Side-chain swaps in a nanobody modelled against the toxin RelE

The nanobody covers a surface of RelE, the toxin of a bacterial addiction module, where an N-terminal β-strand runs beside a helical stretch. Nothing here is measured: the structures are computer models, and every change in binding is predicted from them.

Target sequence: MKKIVILPSFERSIRRFTSTEKDRLIITLEKFNDFLVTGRISSGLGFKKIRHDIYEFRIDIRLRVIVKDEDDALYMVLAGTHEDIKRYLKDFS

Starting nanobody: QVQLQESGGGLVQPGGSLRLSCAASGTDVILPFPGWYRQAPGKERELVASITRRGGRFYAESVEGRFTISRDNVKNTLYLQMNSLKPEDTAMYYCRDWRDTSWGQGTQVTVSS

Predicted structure:
């Protein structure tokens, strides 16, 4: 199983989450870890590739997590809305 | 109301090791996403490591490979094994569940020759 590394950008992005959003994120992180261990995607995770080394999965209908798949680790980059993700990806250009 | 008590800090030389403990008491024996956080003087508090109920482990990039988080649900205790310590690891270390808004007193870790 690849290691999961949390970047400072991810920590900053979740500081604004409400208690409900944090609860949903915890459930989602458990599902993501289960997926990494078993290879099976649980209902509603919505894990998909959005660029070469960049993937997303869903917390809920609005919020998502961006993960960068590199070498020996999966880097959790940020959690946010579709607009937050577009803003982040735009800065790569 | 859950109360968390940190311990195990101290002064160590670079390359040394320490094991931090976090004892939880209160109404909820098993915290959903407890973790270790640290704050160095003049810096923001940062996440160091977290662990889920089912043992999924998440680490900050700066400590991955050197630190190990674990939990003992029978003793209701969270641990942080810190190996290969560096001066940059010098900070006050706190444990808490990530939903909590309050912080304990913490335990000081100082890495210095």
């Amino acid at each position: 199983m690849k290691k999961i590394v949390i970047l400072p950008s991810f920590e900053r992005s979740i500081r604004r989450f409400t208690s409900t959003e944090k609860d949903r994120l915890i459930i989602t992180l458990e599902k993501f870890n289960d997926f990494l261990v078993t290879g099976r995607i649980s209902s509603g995770l919505g894990f998909k590739k959005i660029r070469h080394d960049i993937y997303e999965f869903r917390i809920d209908i609005r919020l998502r997590v961006i993960v960068k798949d590199e070498d020996d680790a999966l880097y959790m980059v940020l959690a946010g809305t579709h607009e937050d993700i577009k803003r982040y990806l735009k800065d790569f250009s | 109301q859950v109360q968390l008590q940190e311990s195990g800090g101290g002064l160590v030389q670079p390359g040394g090791s320490l094991r931090l403990s976090c004892a939880a008491s209160g109404t909820d024996v098993i915290l959903p996403f407890p973790g270790w956080y640290r704050q160095a003087p003049g810096k923001e508090r940062e996440l160091v490591a977290s662990i889920t109920r089912r043992g999924g482990r998440f680490y900050a990039e700066s400590v991955e490979g050197r630190f190990t988080i674990s939990r003992d649900n029978v003793k209701n205790t969270l641990y942080l094994q810190m190996n290969s310590l560096k001066p940059e690891d010098t900070a006050m270390y706190y444990c808490r569940d990530w939903r909590d808004t309050s912080w304990g007193q913490g335990t000081q870790v100082t890495v210095s020759s």

Residues are numbered sequentially along each chain, without an antibody numbering scheme. Every swap is in the nanobody, and each mutant is compared with the parent, the best design up to that point.

Mutant 1. F58L replaces a CDR2 phenylalanine that rests against the target's Ile4, Ile6, Leu29 and Met76. Predicted affinity falls, and the parent stays. Leucine no longer reaches Met76, and the nanobody's Leu47 loses the target's Ile6, although its Arg54 gains a backbone hydrogen bond to the target's Glu30. The smaller side chain probably fills this hydrophobic patch less completely.

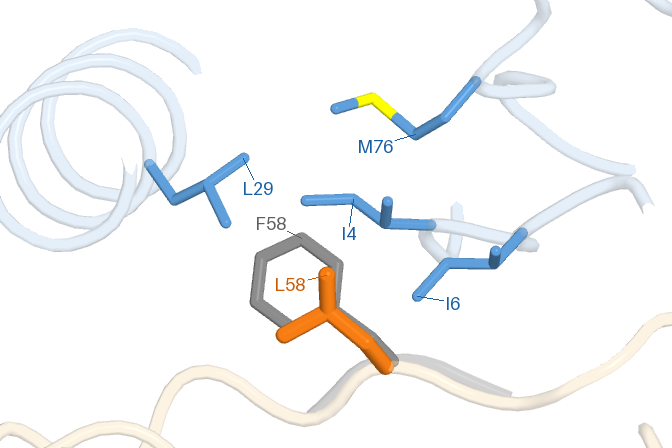
F58L beside Ile4, Ile6, Leu29 and Met76, with the old side chain gray, the new one orange and the target's residues blue. Throughout, dashed lines are the polar contacts of just the one model drawn; the text counts only contacts that most of the models share.

Mutant 2. F58L is combined with F33L, R54G and R99G. On the target, Phe33 of CDR1 touches Ile26 and Leu29, Arg54 of CDR2 forms salt bridges with Glu30 and Asp34, and Arg99 of CDR3 pairs with Asp23 and touches Ile26. Predicted affinity is far lower, so none is kept. The mutant cannot be placed reliably on RelE. Trimming hydrophobic and charged contacts together may leave too little to hold it, but the swaps' shares are unknown.

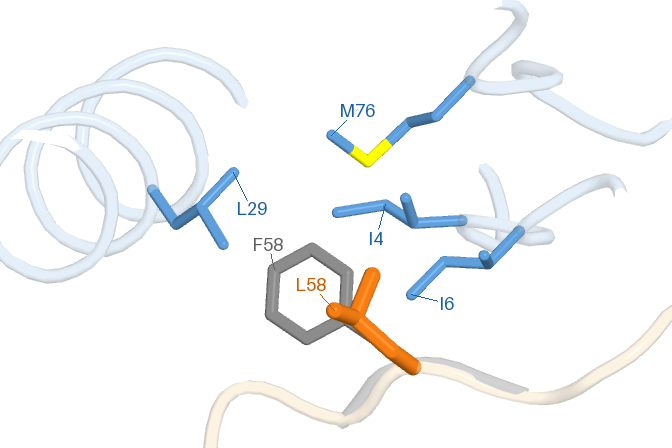
F58L, overlaid on the parent's pose, with the target's Ile4, Ile6, Leu29 and Met76.

Mutant 3. F33P alone removes the CDR1 ring that lies on the target's Ile26 and Leu29. Predicted affinity falls steeply, and the swap is dropped. The model finds no dependable binding position. Proline offers much less hydrophobic surface and, following the nanobody's Pro32, may also distort the loop.

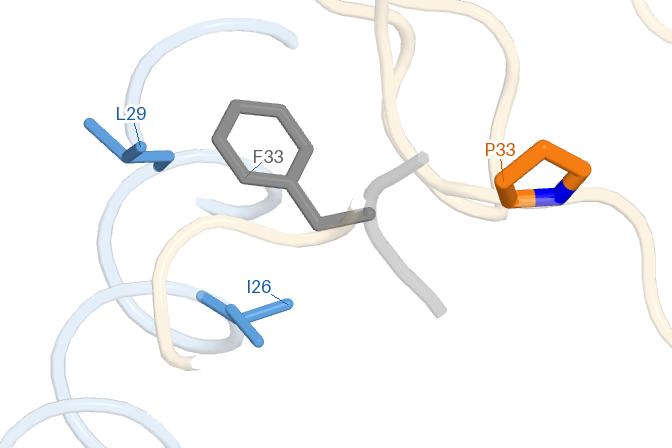
F33P, overlaid on the parent's pose, with the target's Ile26 and Leu29.

Mutant 4. I30N changes a CDR1 isoleucine that makes no consistent contact with RelE. Predicted affinity rises, and this mutant becomes the parent. Asparagine also stays clear of the target, and the nanobody's Glu61 loses touch with the target's Tyr75. The contacts do not explain the gain; an effect on loop shape is possible.

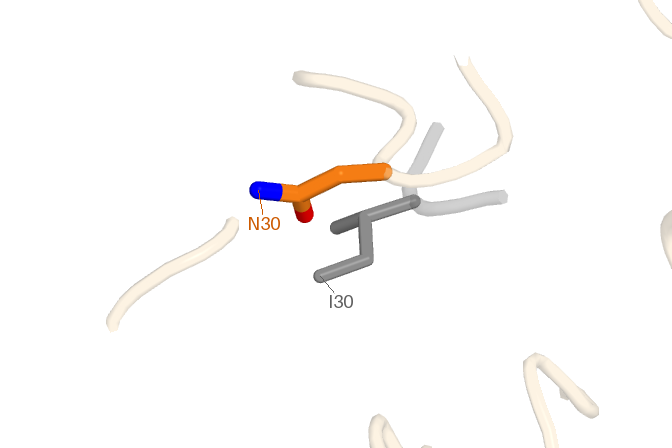
I30N, with no target residue near enough to be drawn.

Mutant 5. F58L is tried on the parent carrying Asn30, where the ring still meets the target's Ile4, Ile6, Leu29 and Met76. Predicted affinity is lower, and phenylalanine stays. Leucine again misses Met76, and the nanobody's Leu47 again parts from the target's Ile6. The repeat supports the idea that this patch suits a broad aromatic side chain.

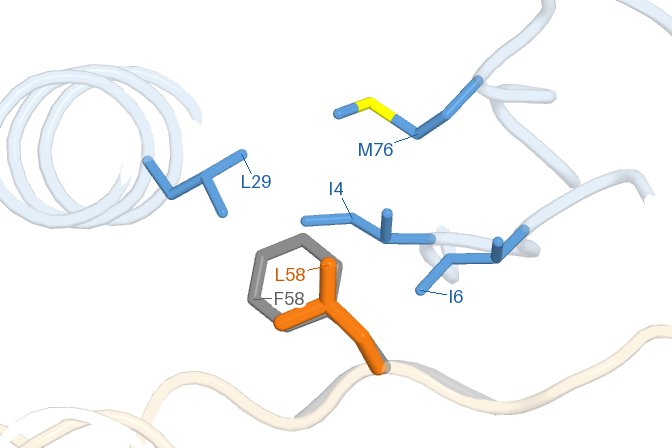
F58L with the target's Ile4, Ile6, Leu29 and Met76.

Mutant 6. Y59L alters a CDR2 residue whose backbone hydrogen-bonds to that of the target's Ile4 and Ile6. Predicted affinity is essentially unchanged, and the parent is retained. Leucine keeps the pairing, while the nanobody's Arg53 loses a backbone hydrogen bond to the target's Glu30. Pairing between strands uses main-chain atoms, which likely explains the tolerance.

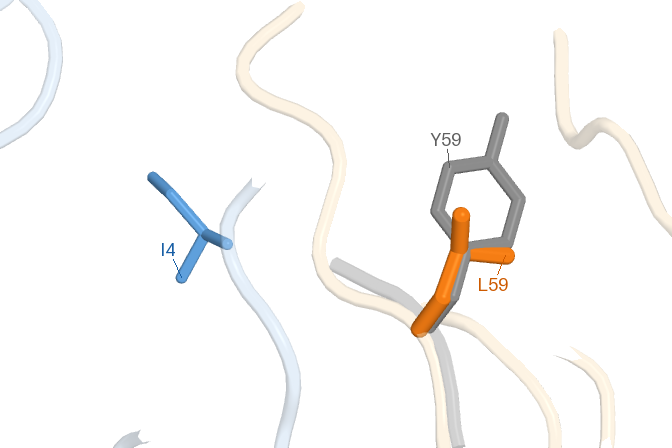
Y59L next to the target's Ile4.

Mutant 7. R99Y replaces the CDR3 arginine that touches the target's Ile26 and forms a salt bridge with its Asp23. Predicted affinity holds about level, and the swap is not adopted. Tyrosine lies against the target's Lys22, Asp23 and Ile26 and hydrogen-bonds to the side chain and backbone of Asp23. Elsewhere, the nanobody's Glu61 regains the target's Tyr75 and its Trp98 gains a backbone hydrogen bond to Lys22, but its Glu44 loses a salt bridge with Arg15. Gains and losses appear to cancel.

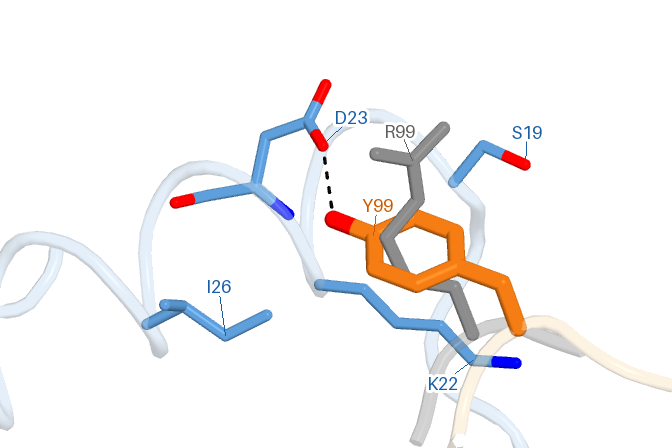
R99Y among the target's Ser19, Lys22, Asp23 and Ile26.

Mutant 8. W98F shrinks the CDR3 ring that sits against the target's Ile14, Leu25 and Ile26. Predicted affinity is higher, and the mutant takes over as parent. Phenylalanine keeps those neighbours and also meets the target's Lys22, as tryptophan does in the starting design. The compact, wholly nonpolar ring may fit between the helical side chains more comfortably.

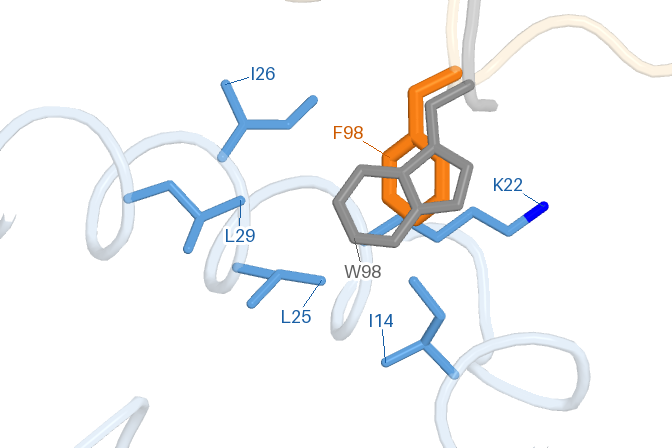
W98F with the target's Ile14, Lys22, Leu25, Ile26 and Leu29.

Mutant 9. R54E reverses the charge of a CDR2 residue that touches the target's Glu30, bonds to it through the backbone and forms a salt bridge with its Asp34. Predicted affinity falls, so the parent stands. The backbone bond survives, but the salt bridge goes and the new carboxylate sits close to that of Glu30. The nanobody's Arg99 also lies less closely against the target's Asp23. Repulsion from the acidic helix face is the likely cost.

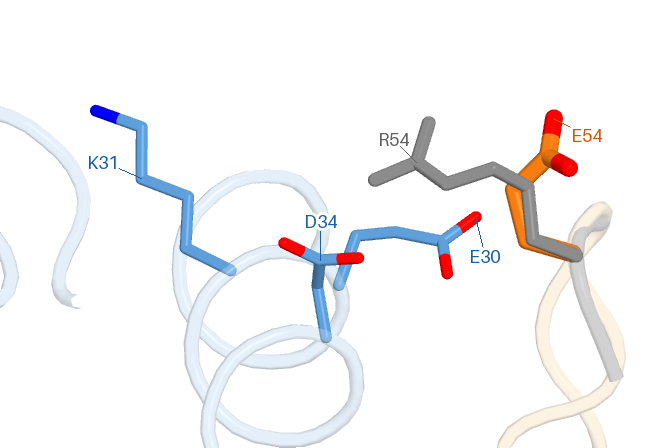
R54E facing the target's Glu30, Lys31 and Asp34.

Mutant 10. R54G removes the same arginine's side chain, which contacts the target's Glu30 and Asp34. Predicted affinity stays about the same, and the parent is unchanged. Only the backbone hydrogen bond to Glu30 remains at this position. The salt bridge therefore seems to add little, suggesting that glutamate's penalty comes from its negative charge.

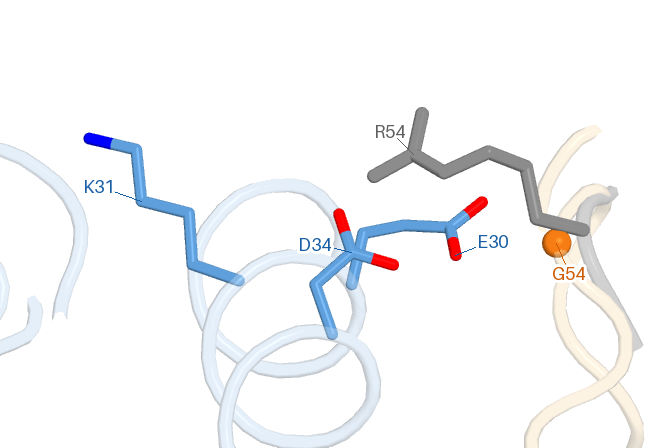
R54G near the target's Glu30, Lys31 and Asp34.

Mutant 11. R57N, F58L, F98Y and R99L are made together. Arg57 of CDR2 only grazes the target's Ile4. Among the other target contacts, Phe58 covers Ile4, Ile6 and Leu29, Phe98 meets Ile14, Lys22, Leu25 and Ile26, and Arg99 engages Asp23 and Ile26. Predicted affinity is much lower, and the set is discarded. No trustworthy complex emerges. F58L is unfavorable alone, and a hydroxyl at 98 may suit its nonpolar surroundings poorly, but the loss cannot be assigned to one swap.

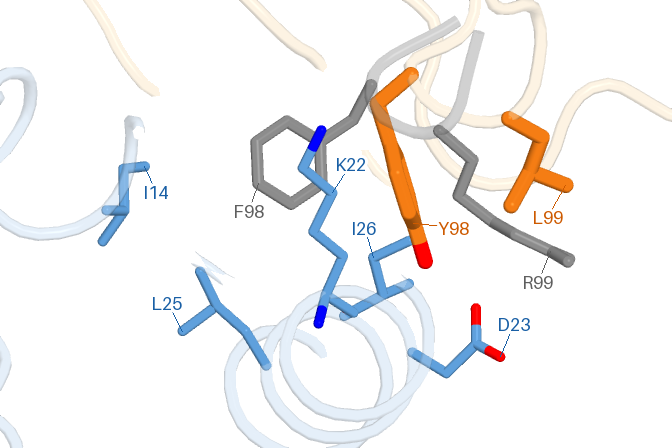
F98Y and R99L, overlaid on the parent's pose, with the target's Ile14, Lys22, Asp23, Leu25 and Ile26.

Mutant 12. R54G, G56L and R57A in CDR2 accompany D100S in CDR3. Arg54 engages the target's Glu30 and Asp34, Gly56 and Arg57 just brush its Asn33 and Ile4 respectively, and Asp100 has no lasting contact. Predicted affinity rises, and all four swaps pass into the new parent. Leu56 now rests on the target's Ile4 and Asn33, and the Gly54 backbone bonds to its Glu30 and Asn33. Ala57 and Ser100 make little or no contact. The gain comes despite lost polar links from the nanobody's Glu44, Leu47 and Thr52 to the target's Arg15, Glu11 and Glu30 respectively. Leucine's added hydrophobic contact is a plausible cause, but G56L is not tested alone.

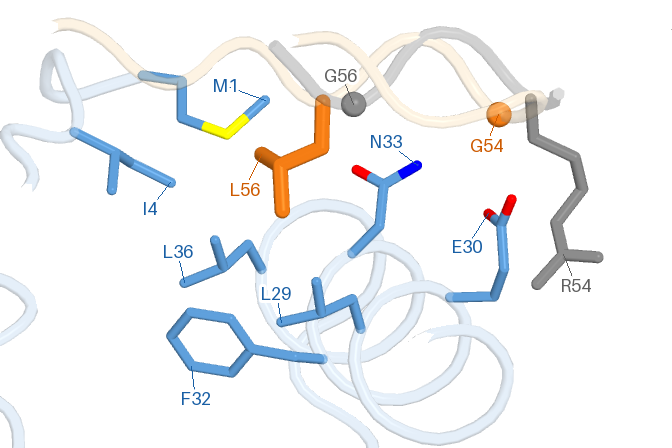
R54G and G56L with the target's Ile4, Leu29, Glu30, Phe32 and Asn33.

Mutant 13. R53H, A57D and Y59S in CDR2 are joined by F98D. Arg53 bonds through its backbone to the target's Glu30, Ala57 skims its Ile4, Tyr59 pairs with its strand, and Phe98 contacts its Ile14, Lys22, Leu25 and Ile26. Predicted affinity falls sharply, and the parent remains. Ser59 preserves the pairing and Asp57 stays peripheral, but His53 loses the bond to Glu30, and Asp98 keeps only a faint contact with Lys22. The nanobody's Pro32 also leaves the target's Ile26, among other shifts. Putting a short, charged side chain at the hydrophobic site of Phe98 is probably costly, though the other swaps may contribute.

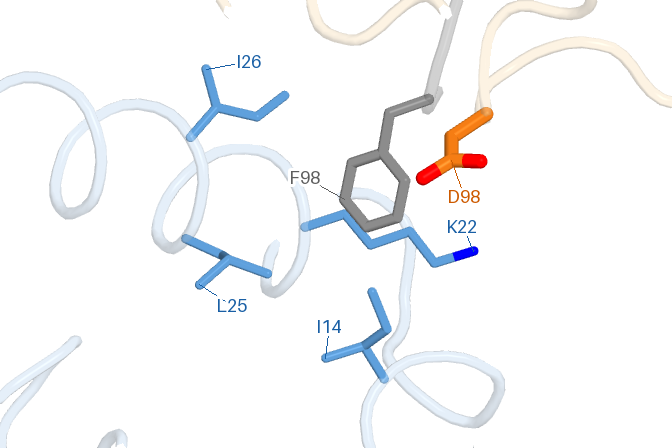
F98D with the target's Ile14, Lys22, Leu25 and Ile26.

Mutant 14. S50N, G54N, L56F and Y59F all fall in CDR2. Ser50 lightly touches the target's Ile6, Gly54 bonds to its Glu30 and Asn33, Leu56 contacts its Ile4 and Asn33, and Tyr59 pairs with its strand. Predicted affinity is far lower, and nothing is carried forward. Phe59 keeps the pairing, and Phe56 spreads onto the target's Met1, Phe32 and Leu36. However, Asn50 has no persistent contact, and the backbone bonds from nanobody positions 53 and 54 disappear. The bulkier residues may together push the loop off the helix.

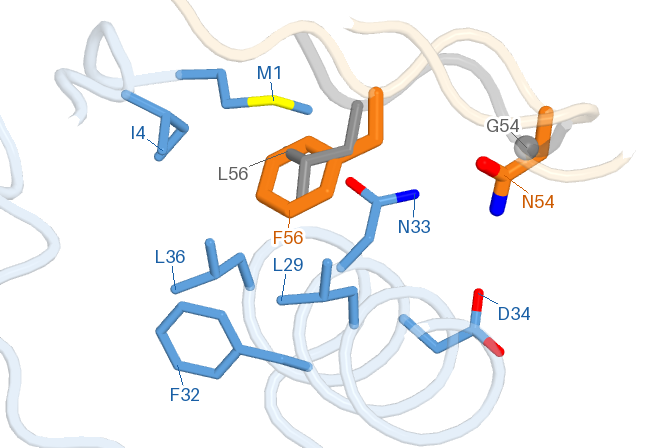
L56F and G54N with the target's Met1, Ile4, Phe32, Asn33, Asp34 and Leu36.

Mutant 15. R53K exchanges one basic residue for another where the CDR2 backbone bonds to the target's Glu30. Predicted affinity hardly moves, and arginine stays. Lysine keeps both the bond and the charge, which presumably makes it an even trade.

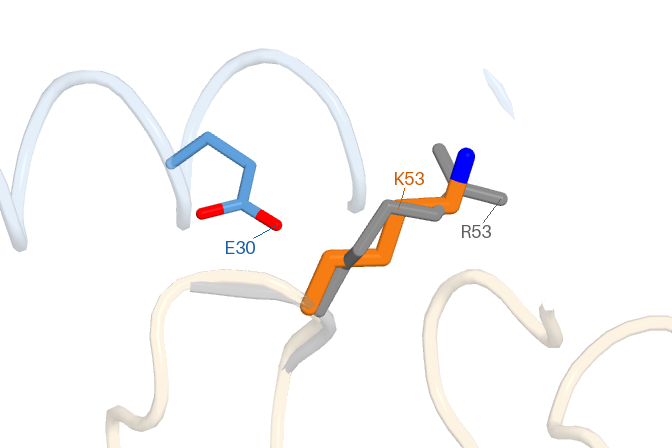
R53K beside the target's Glu30.

Mutant 16. L56F alone enlarges the CDR2 leucine that contacts the target's Ile4 and Asn33. Predicted affinity is lower, so leucine is kept. The ring additionally reaches the target's Leu29, Phe32 and Leu36, and the nanobody's Thr52 regains its hydrogen bond to Glu30. Yet the Gly54 backbone loses its bond to the target's Asn33. The ring may crowd the loop, offsetting its wider contact. This milder decline suggests that the other swaps add to the loss in mutant 14.

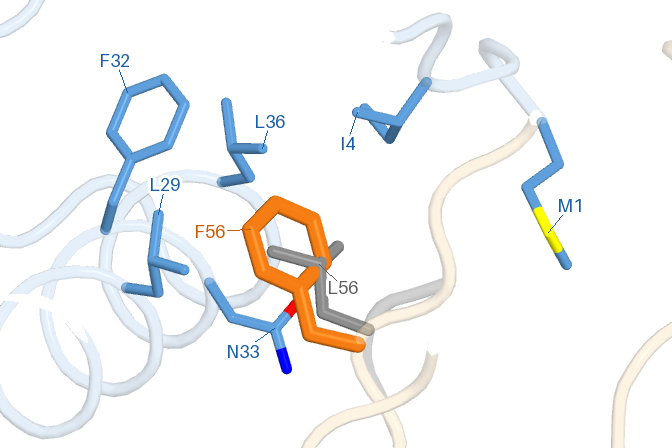
L56F among the target's Met1, Ile4, Leu29, Phe32, Asn33 and Leu36.

Mutant 17. L56R puts a long, charged side chain in place of the same leucine, beside the target's Ile4 and Asn33. Predicted affinity falls, and the swap is set aside. Arginine keeps those neighbours, reaches the target's Met1 and hydrogen-bonds to Asn33, while the nanobody's Glu44 and Leu47 recover their links to the target's Arg15 and Glu11. As with phenylalanine, however, the bond from Gly54 to the target's Asn33 is lost. Both larger residues may disturb the loop, and a charge probably suits this largely nonpolar spot poorly.

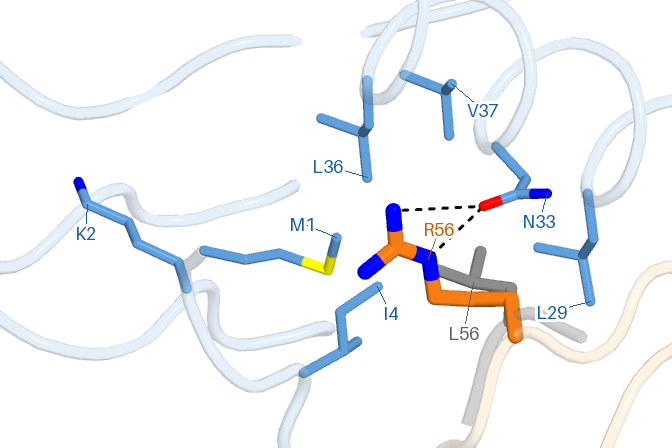
L56R with the target's Met1, Ile4, Leu29, Asn33 and Leu36.

The best design is mutant 12, which carries I30N, R54G, G56L, R57A, W98F and D100S. Its predicted affinity is far higher than the starting design's, and its interface is modelled with confidence.

Final nanobody: QVQLQESGGGLVQPGGSLRLSCAASGTDVNLPFPGWYRQAPGKERELVASITRGGLAFYAESVEGRFTISRDNVKNTLYLQMNSLKPEDTAMYYCRDFRSTSWGQGTQVTVSS

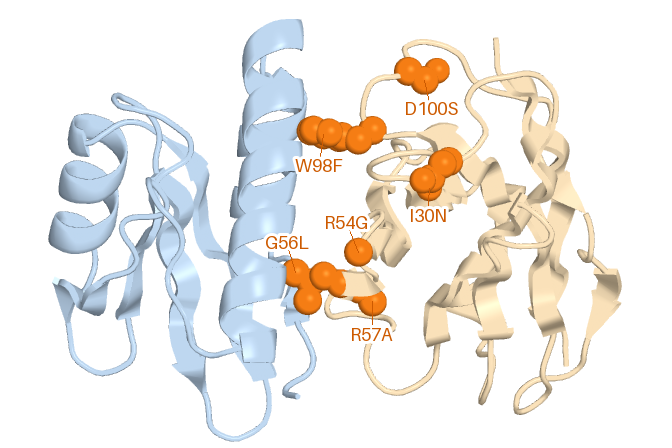
The final complex, with RelE pale blue, the nanobody pale orange and the side chains that differ from the start as orange spheres.

For this face of RelE, the predictions favor well-fitted hydrophobic side chains. Phenylalanine suits nanobody position 33, over the target's Ile26 and Leu29; position 58, over its Ile4, Ile6, Leu29 and Met76; and position 98, against its Ile14, Lys22, Leu25 and Ile26. At position 56, beside the target's Ile4 and Asn33, leucine is preferred to phenylalanine or arginine. Away from the interface, asparagine is favored over isoleucine at 30, for unclear reasons.

The polar contacts allow more choice. Nanobody position 59 pairs with the target's strand through its backbone and accepts tyrosine or leucine. Positions 53 and 54 bond to the target's helix through theirs, with arginine or lysine serving at 53 and glycine sufficing at 54. Position 99 can meet the target's Asp23 with arginine or tyrosine. The predictions argue against proline at 33, leucine at 58, an acid facing the target's Glu30 and Asp34, and probably an acid at 98. They also caution against bulk at 56 that widens contact while costing the loop its backbone bond to the target's Asn33.